Substitutions in a nanobody against a CheX-like protein

Our target is a chemotaxis phosphatase CheX-like domain-containing protein from unclassified Desulfobacteraceae.

Target sequence: MNDQVKKILSDVAVKTLEDLAFIFSFPEEEGDDIPVDSSVAVSVSFSGPFSGTLVIRISNQVLPELTANMLGVEEEETTIDQKNDALKETINVICGNLLPAIAGKEALFNINTPCIISDGESEIEEDGAKTDYVARLSIDDDQCDLFLFIDGKIPSSITQEVREND

Starting nanobody: QVQLQESGGGSVQPGGSLTLSCAASGYIPSNSMMGWFRQAPGKENEGVAAIRLIGGKTTYADSVKGRFTISRDNAKDTVYLRMNSLKPEDTAIYYCASKDLSSGSSRYFDYWGQGTQVTVSS

This is the structural model for those sequences.
Amino acid sequence: MNDQVKKILSDVAVKTLEDLAFIFSFPEEEGDDIPVDSSVAVSVSFSGPFSGTLVIRISNQVLPELTANMLGVEEEETTIDQKNDALKETINVICGNLLPAIAGKEALFNINTPCIISDGESEIEEDGAKTDYVARLSIDDDQCDLFLFIDGKIPSSITQEVREND
Amino acid sequence: QVQLQESGGGSVQPGGSLTLSCAASGYIPSNSMMGWFRQAPGKENEGVAAIRLIGGKTTYADSVKGRFTISRDNAKDTVYLRMNSLKPEDTAIYYCASKDLSSGSSRYFDYWGQGTQVTVSS
Repeated sequence: MNDQVKKILSDVAVKTLEDLAFIFSFPEEEGDDIPVDSSVAVSVSFSGPFSGTLVIRISNQVLPELTANMLGVEEEETTIDQKNDALKETINVICGNLLPAIAGKEALFNINTPCIISDGESEIEEDGAKTDYVARLSIDDDQCDLFLFIDGKIPSSITQEVREND
Repeated sequence: QVQLQESGGGSVQPGGSLTLSCAASGYIPSNSMMGWFRQAPGKENEGVAAIRLIGGKTTYADSVKGRFTISRDNAKDTVYLRMNSLKPEDTAIYYCASKDLSSGSSRYFDYWGQGTQVTVSS
């Protein structure tokens, strides 16, 4: 069951980067975290049949390309606000596709507004728990990581593979 | 309204070459990406190569880097995929697609072709 949610997270993230920005990525099973001072992170929380938080952390080397391709401008012309907005939109799309893929298209979720994560905040989340699911995506020599934190457990009746995911 | 039509598919032996064409009818905004996706039997659709119409920046899936080349003609009405050193793993239906980047939307590709079959077998 845990491998199914991890695979869904990876597949949705890979497809979203392709669709939004033609960024081709590969899931990696292992890898170090992207340094906080060379990356940008955004979180989005959700509630419904289960609740949690999704976080995306992307290398500063990839974020300009993502932004430029989403807006149709040159990478050198992208502003900080544009990059933040592009990453927020990206995590919104990932979250909106991820939750129905896990819980089925009839499940209702409330998805809150994405927020930029300030440096150092991710270390405060260590209350004896680790990230429930991690997708590490290699993009050439750079990286984009997804972290899914679940409040409690996903009900076992939900974790069955849904036919609509085909 | 845009229509995309692929051509150039066929059967080749491993190590062979094919060039796919994607002709667009109708208006493609200058600030667009065009590209190729493929779907092998029993597998999900995957991106292969793309080109940004402004500036001509290209990107490739790792599995095809060094073997495939995407390009466009001067009128930007046709995009090509030159496929060299073809492998059995490249067997798939290849779809051309386009996306208007000016919209800044979360929508996926706006237009898709019907697909053209590429078969690599001995």

Every structure and effect described here is a prediction from a structural model, plausible but untested by experiment.

1. We begin with the starting nanobody as our reference, the design to beat, and make the substitution R52->S in CDR2. The arginine hydrogen-bonds to the backbone of target V73. This mutant is a poorer predicted binder, and it cannot be placed reliably on the target. Serine is probably too short to reach the backbone that arginine holds.

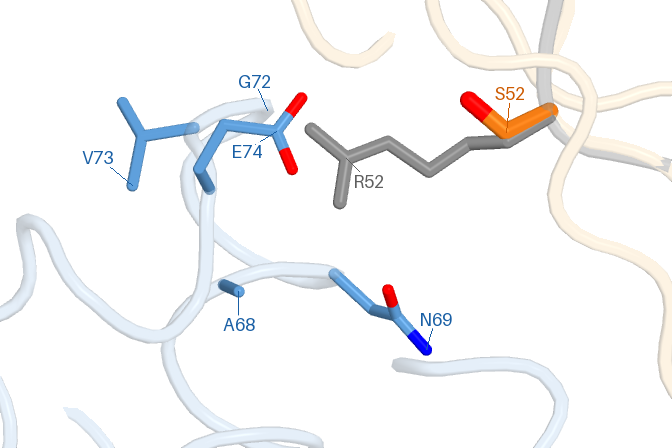
R52->S overlaid on the reference pose, with the old side chain gray, the new one orange, and target A68, N69, G72, V73 and E74 blue. These views use one predicted model apiece and draw its polar contacts as dashes; the text follows the consensus of the predictions, so the two can differ.

2. Back on the starting design, we pair T59->I in CDR2 with K99->H in CDR3. The threonine rests against target F24, and the lysine hydrogen-bonds to the backbone of target L20. Together they are predicted to diminish binding. With no trustworthy pose and two changes at once, we cannot say which is responsible.

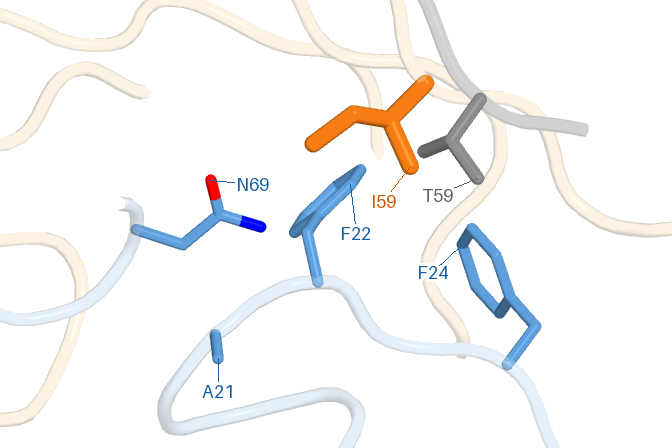
T59->I, with target A21, F22, F24 and N69.

3. Next comes A50->D in CDR2, where the small alanine touches target F22. The result is a poorer predicted binder with no well-defined pose. A likely reason is that aspartate pays to shed its water, and a phenylalanine ring offers the charge little in return.

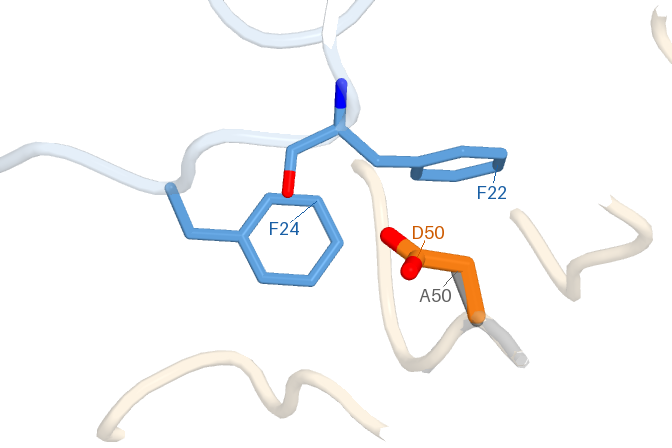
A50->D overlaid on the reference pose, with target F22 and F24.

4. At the same position, A50->Q replaces the methyl group against target F22 with a longer, neutral amide. This too is predicted to diminish binding, and the placement is again uncertain. So charge may not be the whole story: a flexible polar group also seems ill suited to this aromatic neighbor.

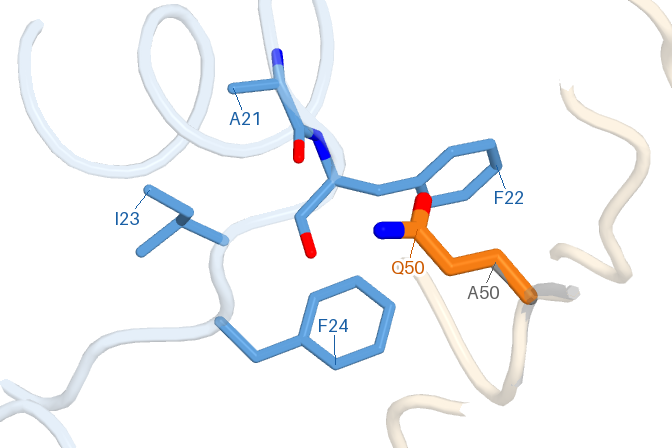
A50->Q overlaid on the reference pose, with target A21, F22, I23 and F24.

5. Now A50->Y exchanges that same alanine beside target F22 for an aromatic ring. The mutant is a far better predicted binder and becomes the reference. Tyrosine lies against target E18, F22 and F24 and hydrogen-bonds to E18. The nanobody also shifts: its K99 and L101 now meet target F22, while its F37 leaves F22, K99 loses the bond to target L20, and L101 leaves target N69. The ring probably complements the two phenylalanines while delivering a hydroxyl to the glutamate.

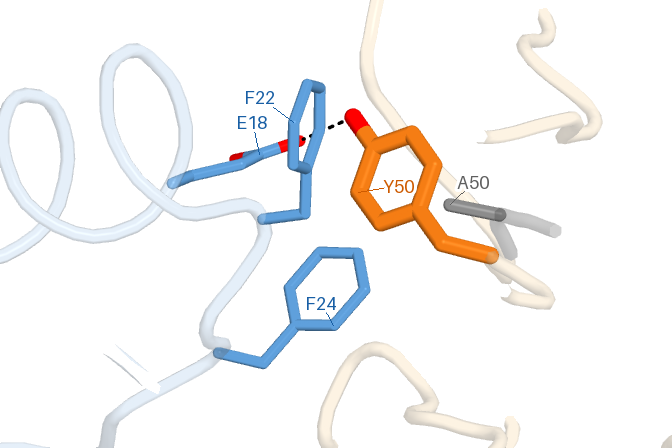
A50->Y, with target E18, F22 and F24.

6. Carrying Y50 forward, we make T59->R and K99->R. The threonine touches target F24, and the lysine now touches target F22. The pair is predicted to boost binding, so both enter the reference. R59 keeps the F24 contact and adds salt bridges to target E65 and D140, while R99 stays against F22. Those bridges are an attractive explanation, although this mutant does not separate the two substitutions.

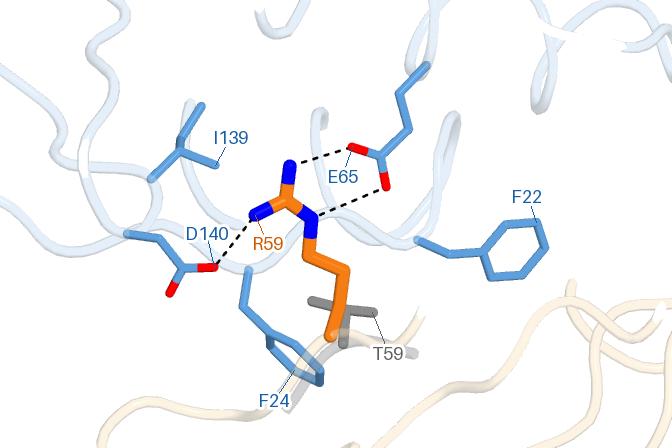
T59->R, with target F22, F24, E65, I139 and D140.

7. Here two rings become leucines, through Y50->L and, in CDR3, F109->L. The tyrosine contacts target E18, F22 and F24, and the phenylalanine contacts target F22. We get a far poorer predicted binder, with no dependable pose. Removing two aromatic partners of F22 may undo the center of the interface, but we cannot divide the blame between them here.

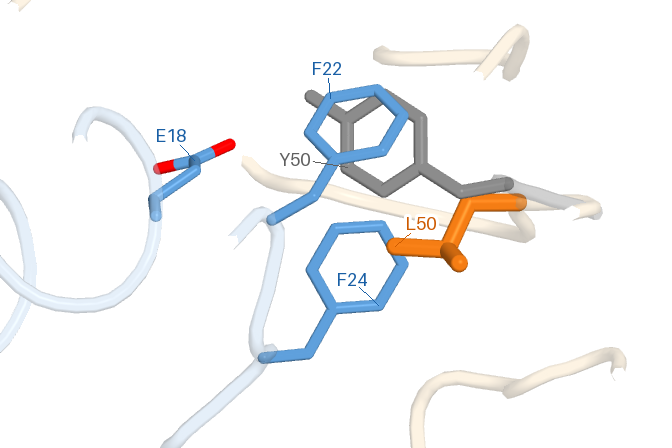
Y50->L, with target E18, F22 and F24.

8. With the reference unchanged, we try F109->V alone, putting a short branched side chain where the ring meets target F22. This is predicted to diminish binding sharply. Valine still touches F22, and binder M33 gains target N69 while binder F37 gains target E18 and F22. However, binder Y50 loses both its packing and its hydrogen bond with E18, and binder R59 comes off target F24. In this background, the ring seems to support contacts beyond its own.

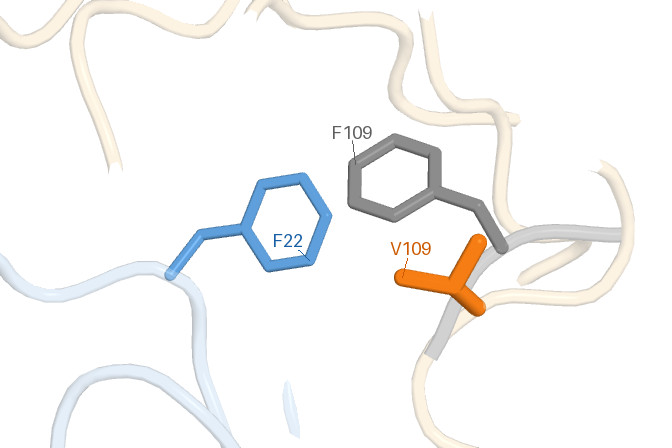
F109->V, with target F22.

9. In CDR2 we combine K57->R with R59->N. The lysine forms salt bridges with target E65 and E75; the arginine bridges to target E65 and D140 and leans on F24. Predicted binding is essentially unchanged, and we keep the reference. R57 reproduces the lysine's contacts, while N59 retains F24 and hydrogen-bonds to E65. The salt bridges from position 59 may therefore be dispensable, unless one substitution is offsetting the other.

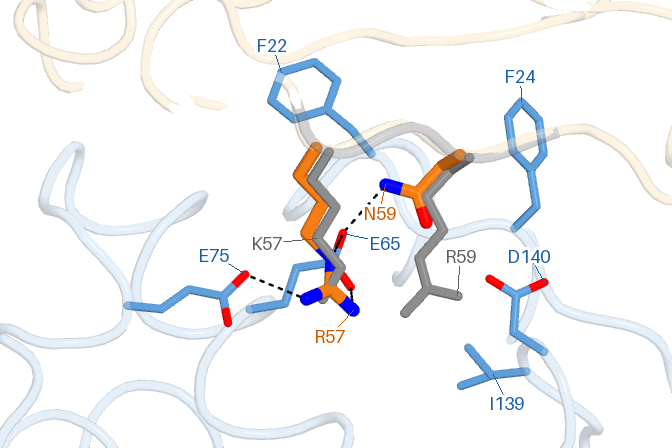
K57->R and R59->N, with target F22, F24, E65, E75, I139 and D140.

10. The next mutant joins R59->Q to F109->A, changing the arginine that contacts target F24, E65 and D140 and the ring that contacts target F22. It is a much poorer predicted binder, and its position on the target is unresolved. Given the valine result, losing the ring is the natural suspect, though glutamine may contribute.

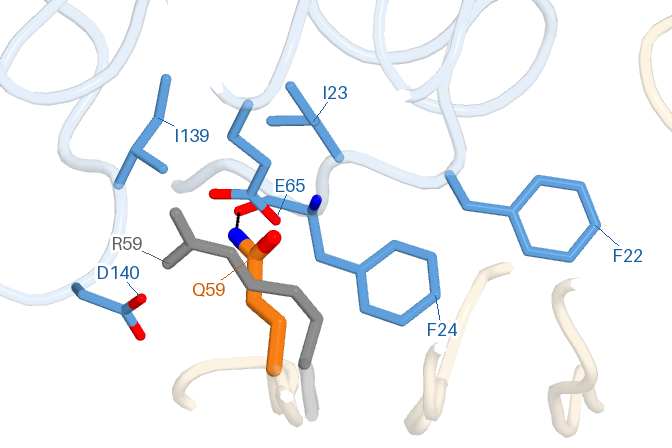
R59->Q, with target F22, I23, F24, E65, I139 and D140.

11. Now we take F109->L by itself, keeping a sizeable hydrophobic residue at the position that touches target F22. The substitution is predicted to diminish binding greatly. The pose moves, and leucine finds no lasting partner. Binder M33 picks up target N69 and binder F37 picks up target F22 and F24, but Y50 lets go of target E18 and R59 of target F24. Hydrophobicity alone appears insufficient; the ring's flat shape and reach probably matter.

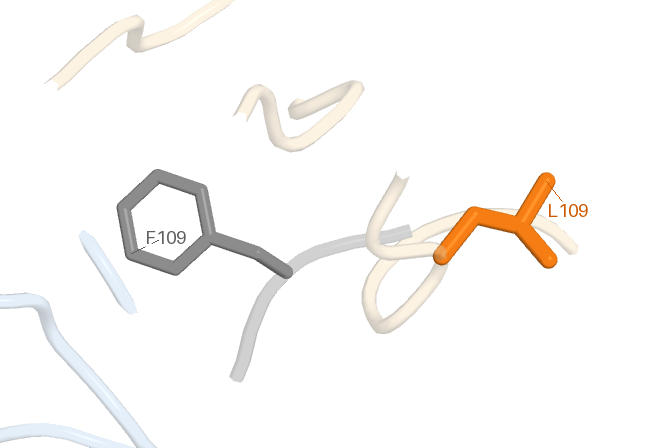
F109->L, with the earlier binder overlaid on the new pose and no target residue near enough to draw.

12. In CDR3, R99->A trims a long, charged side chain lying against target F22 down to a methyl group. This is a better predicted binder, and we adopt it as the reference. Alanine still touches F22, so the contacts do not explain the gain. Perhaps arginine, which has no salt bridge to the target here, carries a cost in crowding or lost hydration that alanine avoids.

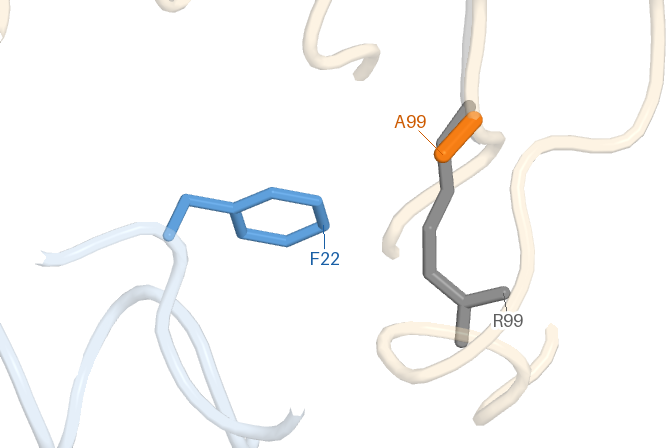
R99->A, with target F22.

13. On this reference, with Y50, R59 and A99, we make F109->N, exchanging the ring against target F22 for a small amide. That is predicted to diminish binding. Asparagine only grazes F22, presumably because it is too short and polar to supply the same packing surface.

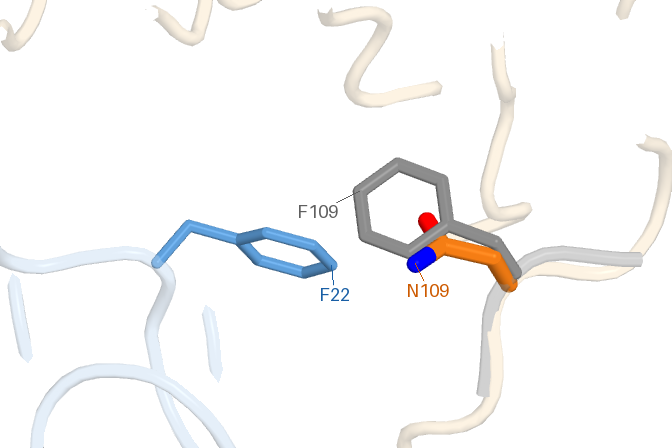
F109->N, with target F22.

14. With Y50->I, a branched aliphatic residue replaces the tyrosine that covers target E18, F22 and F24 and hydrogen-bonds to E18. The mutant is a far poorer predicted binder. Isoleucine retains both phenylalanines but loses E18. Binder R59 and A61 also part from F24, although binder Y108 gains target D19. This suggests that tyrosine's value goes beyond touching the hydrophobic patch, and lies in its ring, its hydroxyl or both.

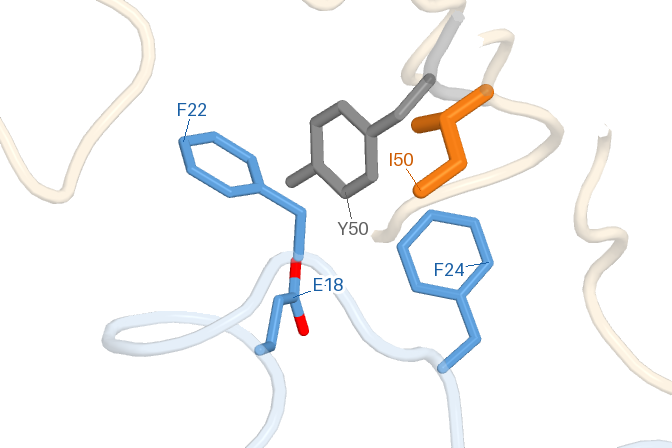
Y50->I, with target E18, F22 and F24.

15. Over in CDR1, N31->S shortens a residue that hydrogen-bonds to the backbone of target G72. The change is predicted to diminish binding. Serine makes only marginal contact with G72, and binder A99 loses target F22. Although serine can form hydrogen bonds, it probably lacks the reach for this one.

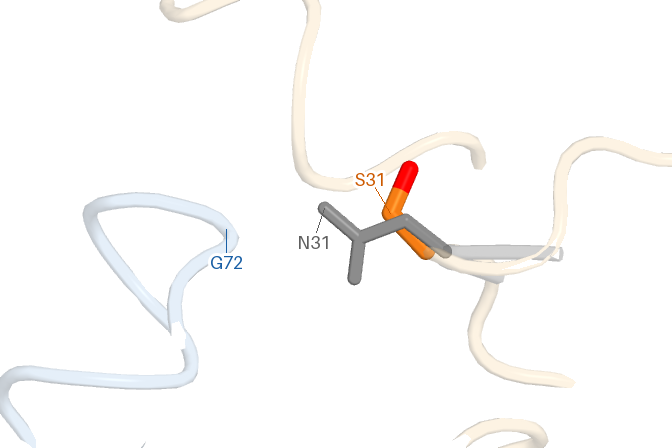
N31->S, with target G72.

16. We return to F109->V, again replacing the ring on target F22, this time with alanine at binder position 99. It is a poorer predicted binder than the reference, though the drop is smaller than it is alongside R99. Valine now has no persistent contact with the target. The size of the penalty seems to depend on the surroundings, but both backgrounds prefer phenylalanine.

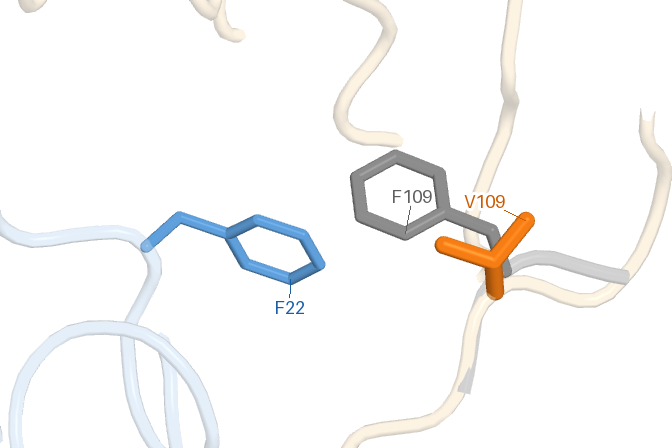
F109->V, with target F22.

17. Also in CDR3, L101->F puts an aromatic ring in place of a leucine that touches target F22. This is predicted to diminish binding substantially. The new ring keeps F22 and reaches target N69 and G72, while binder A99 loses its F22 contact. The contacts alone hardly explain so large a loss. The bulkier residue may fit awkwardly and disturb nearby packing, a reminder that touching more of the target need not help.

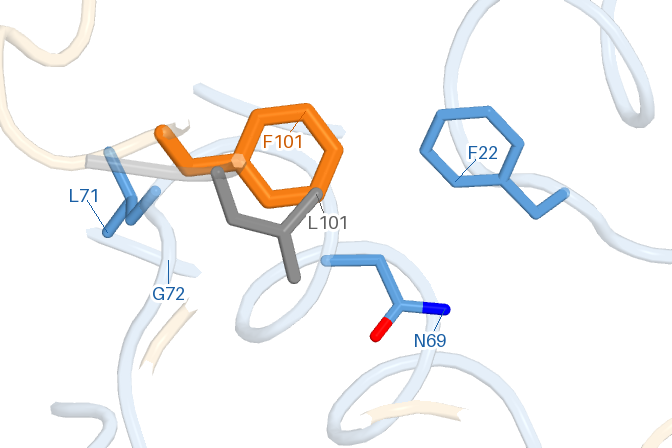
L101->F, with target F22, N69, L71 and G72.

18. In CDR2, R52->M keeps a long side chain but removes the charged tip. In the reference, this arginine hydrogen-bonds to target N69 and to the backbone of target V73. We obtain a far poorer predicted binder that cannot be positioned with confidence. Methionine cannot donate those hydrogen bonds, so, taken with the serine mutant, this suggests the position needs both reach and donor groups.

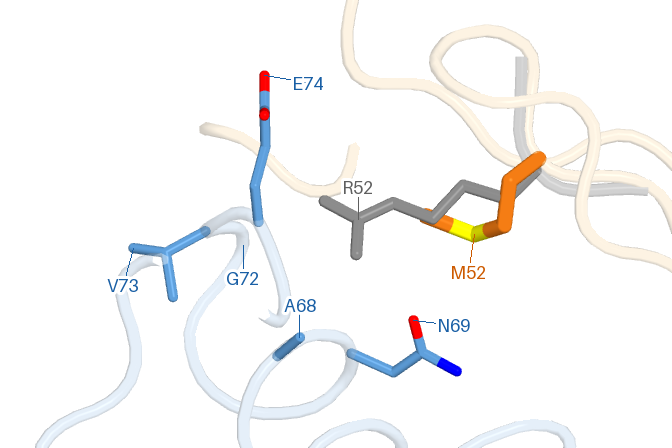
R52->M overlaid on the reference pose, with target A68, N69, G72, V73 and E74.

The best design overall is mutant 12, which differs from the start by A50->Y, T59->R and K99->A, the last by way of arginine. It is a far better predicted binder than the starting nanobody, and its interface is modelled with confidence.

Final nanobody: QVQLQESGGGSVQPGGSLTLSCAASGYIPSNSMMGWFRQAPGKENEGVAYIRLIGGKTRYADSVKGRFTISRDNAKDTVYLRMNSLKPEDTAIYYCASADLSSGSSRYFDYWGQGTQVTVSS

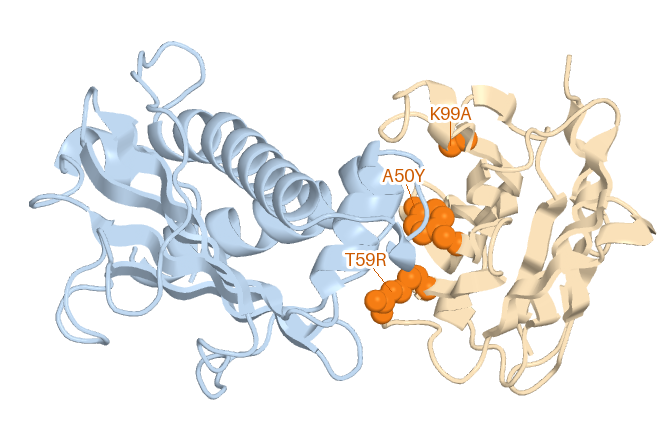
The whole final complex, with the target pale blue, the binder pale orange, and the side chains that differ from the start as orange spheres.

So what does this target want from a binder? The predictions favor a well-fitted hydrophobic surface around target F22 and F24. Tyrosine at binder position 50 gives the largest gain, covering both rings and hydrogen-bonding to target E18. Around F22, they also favor phenylalanine at binder position 109, leucine over phenylalanine at 101, and alanine over arginine at 99.

Around that core, the predictions favor hydrogen-bond donors with enough reach: binder N31 for the backbone of target G72, and binder R52 for target N69 and the backbone of V73. The target's acidic E65, E75 and D140 are met by binder K57, R59 and K65. There seems to be some latitude here, since arginine at 57 with asparagine at 59 does about as well. Binder M33, I54, A61, D62 and R107 add further modelled contacts, but, like K65, they are never varied.

What the predictions disfavor on the binder is aspartate, glutamine or an aliphatic residue in position 50, any of the tested replacements for the ring at 109, extra aromatic bulk at 101, and giving up the hydrogen bonds made by positions 31 and 52.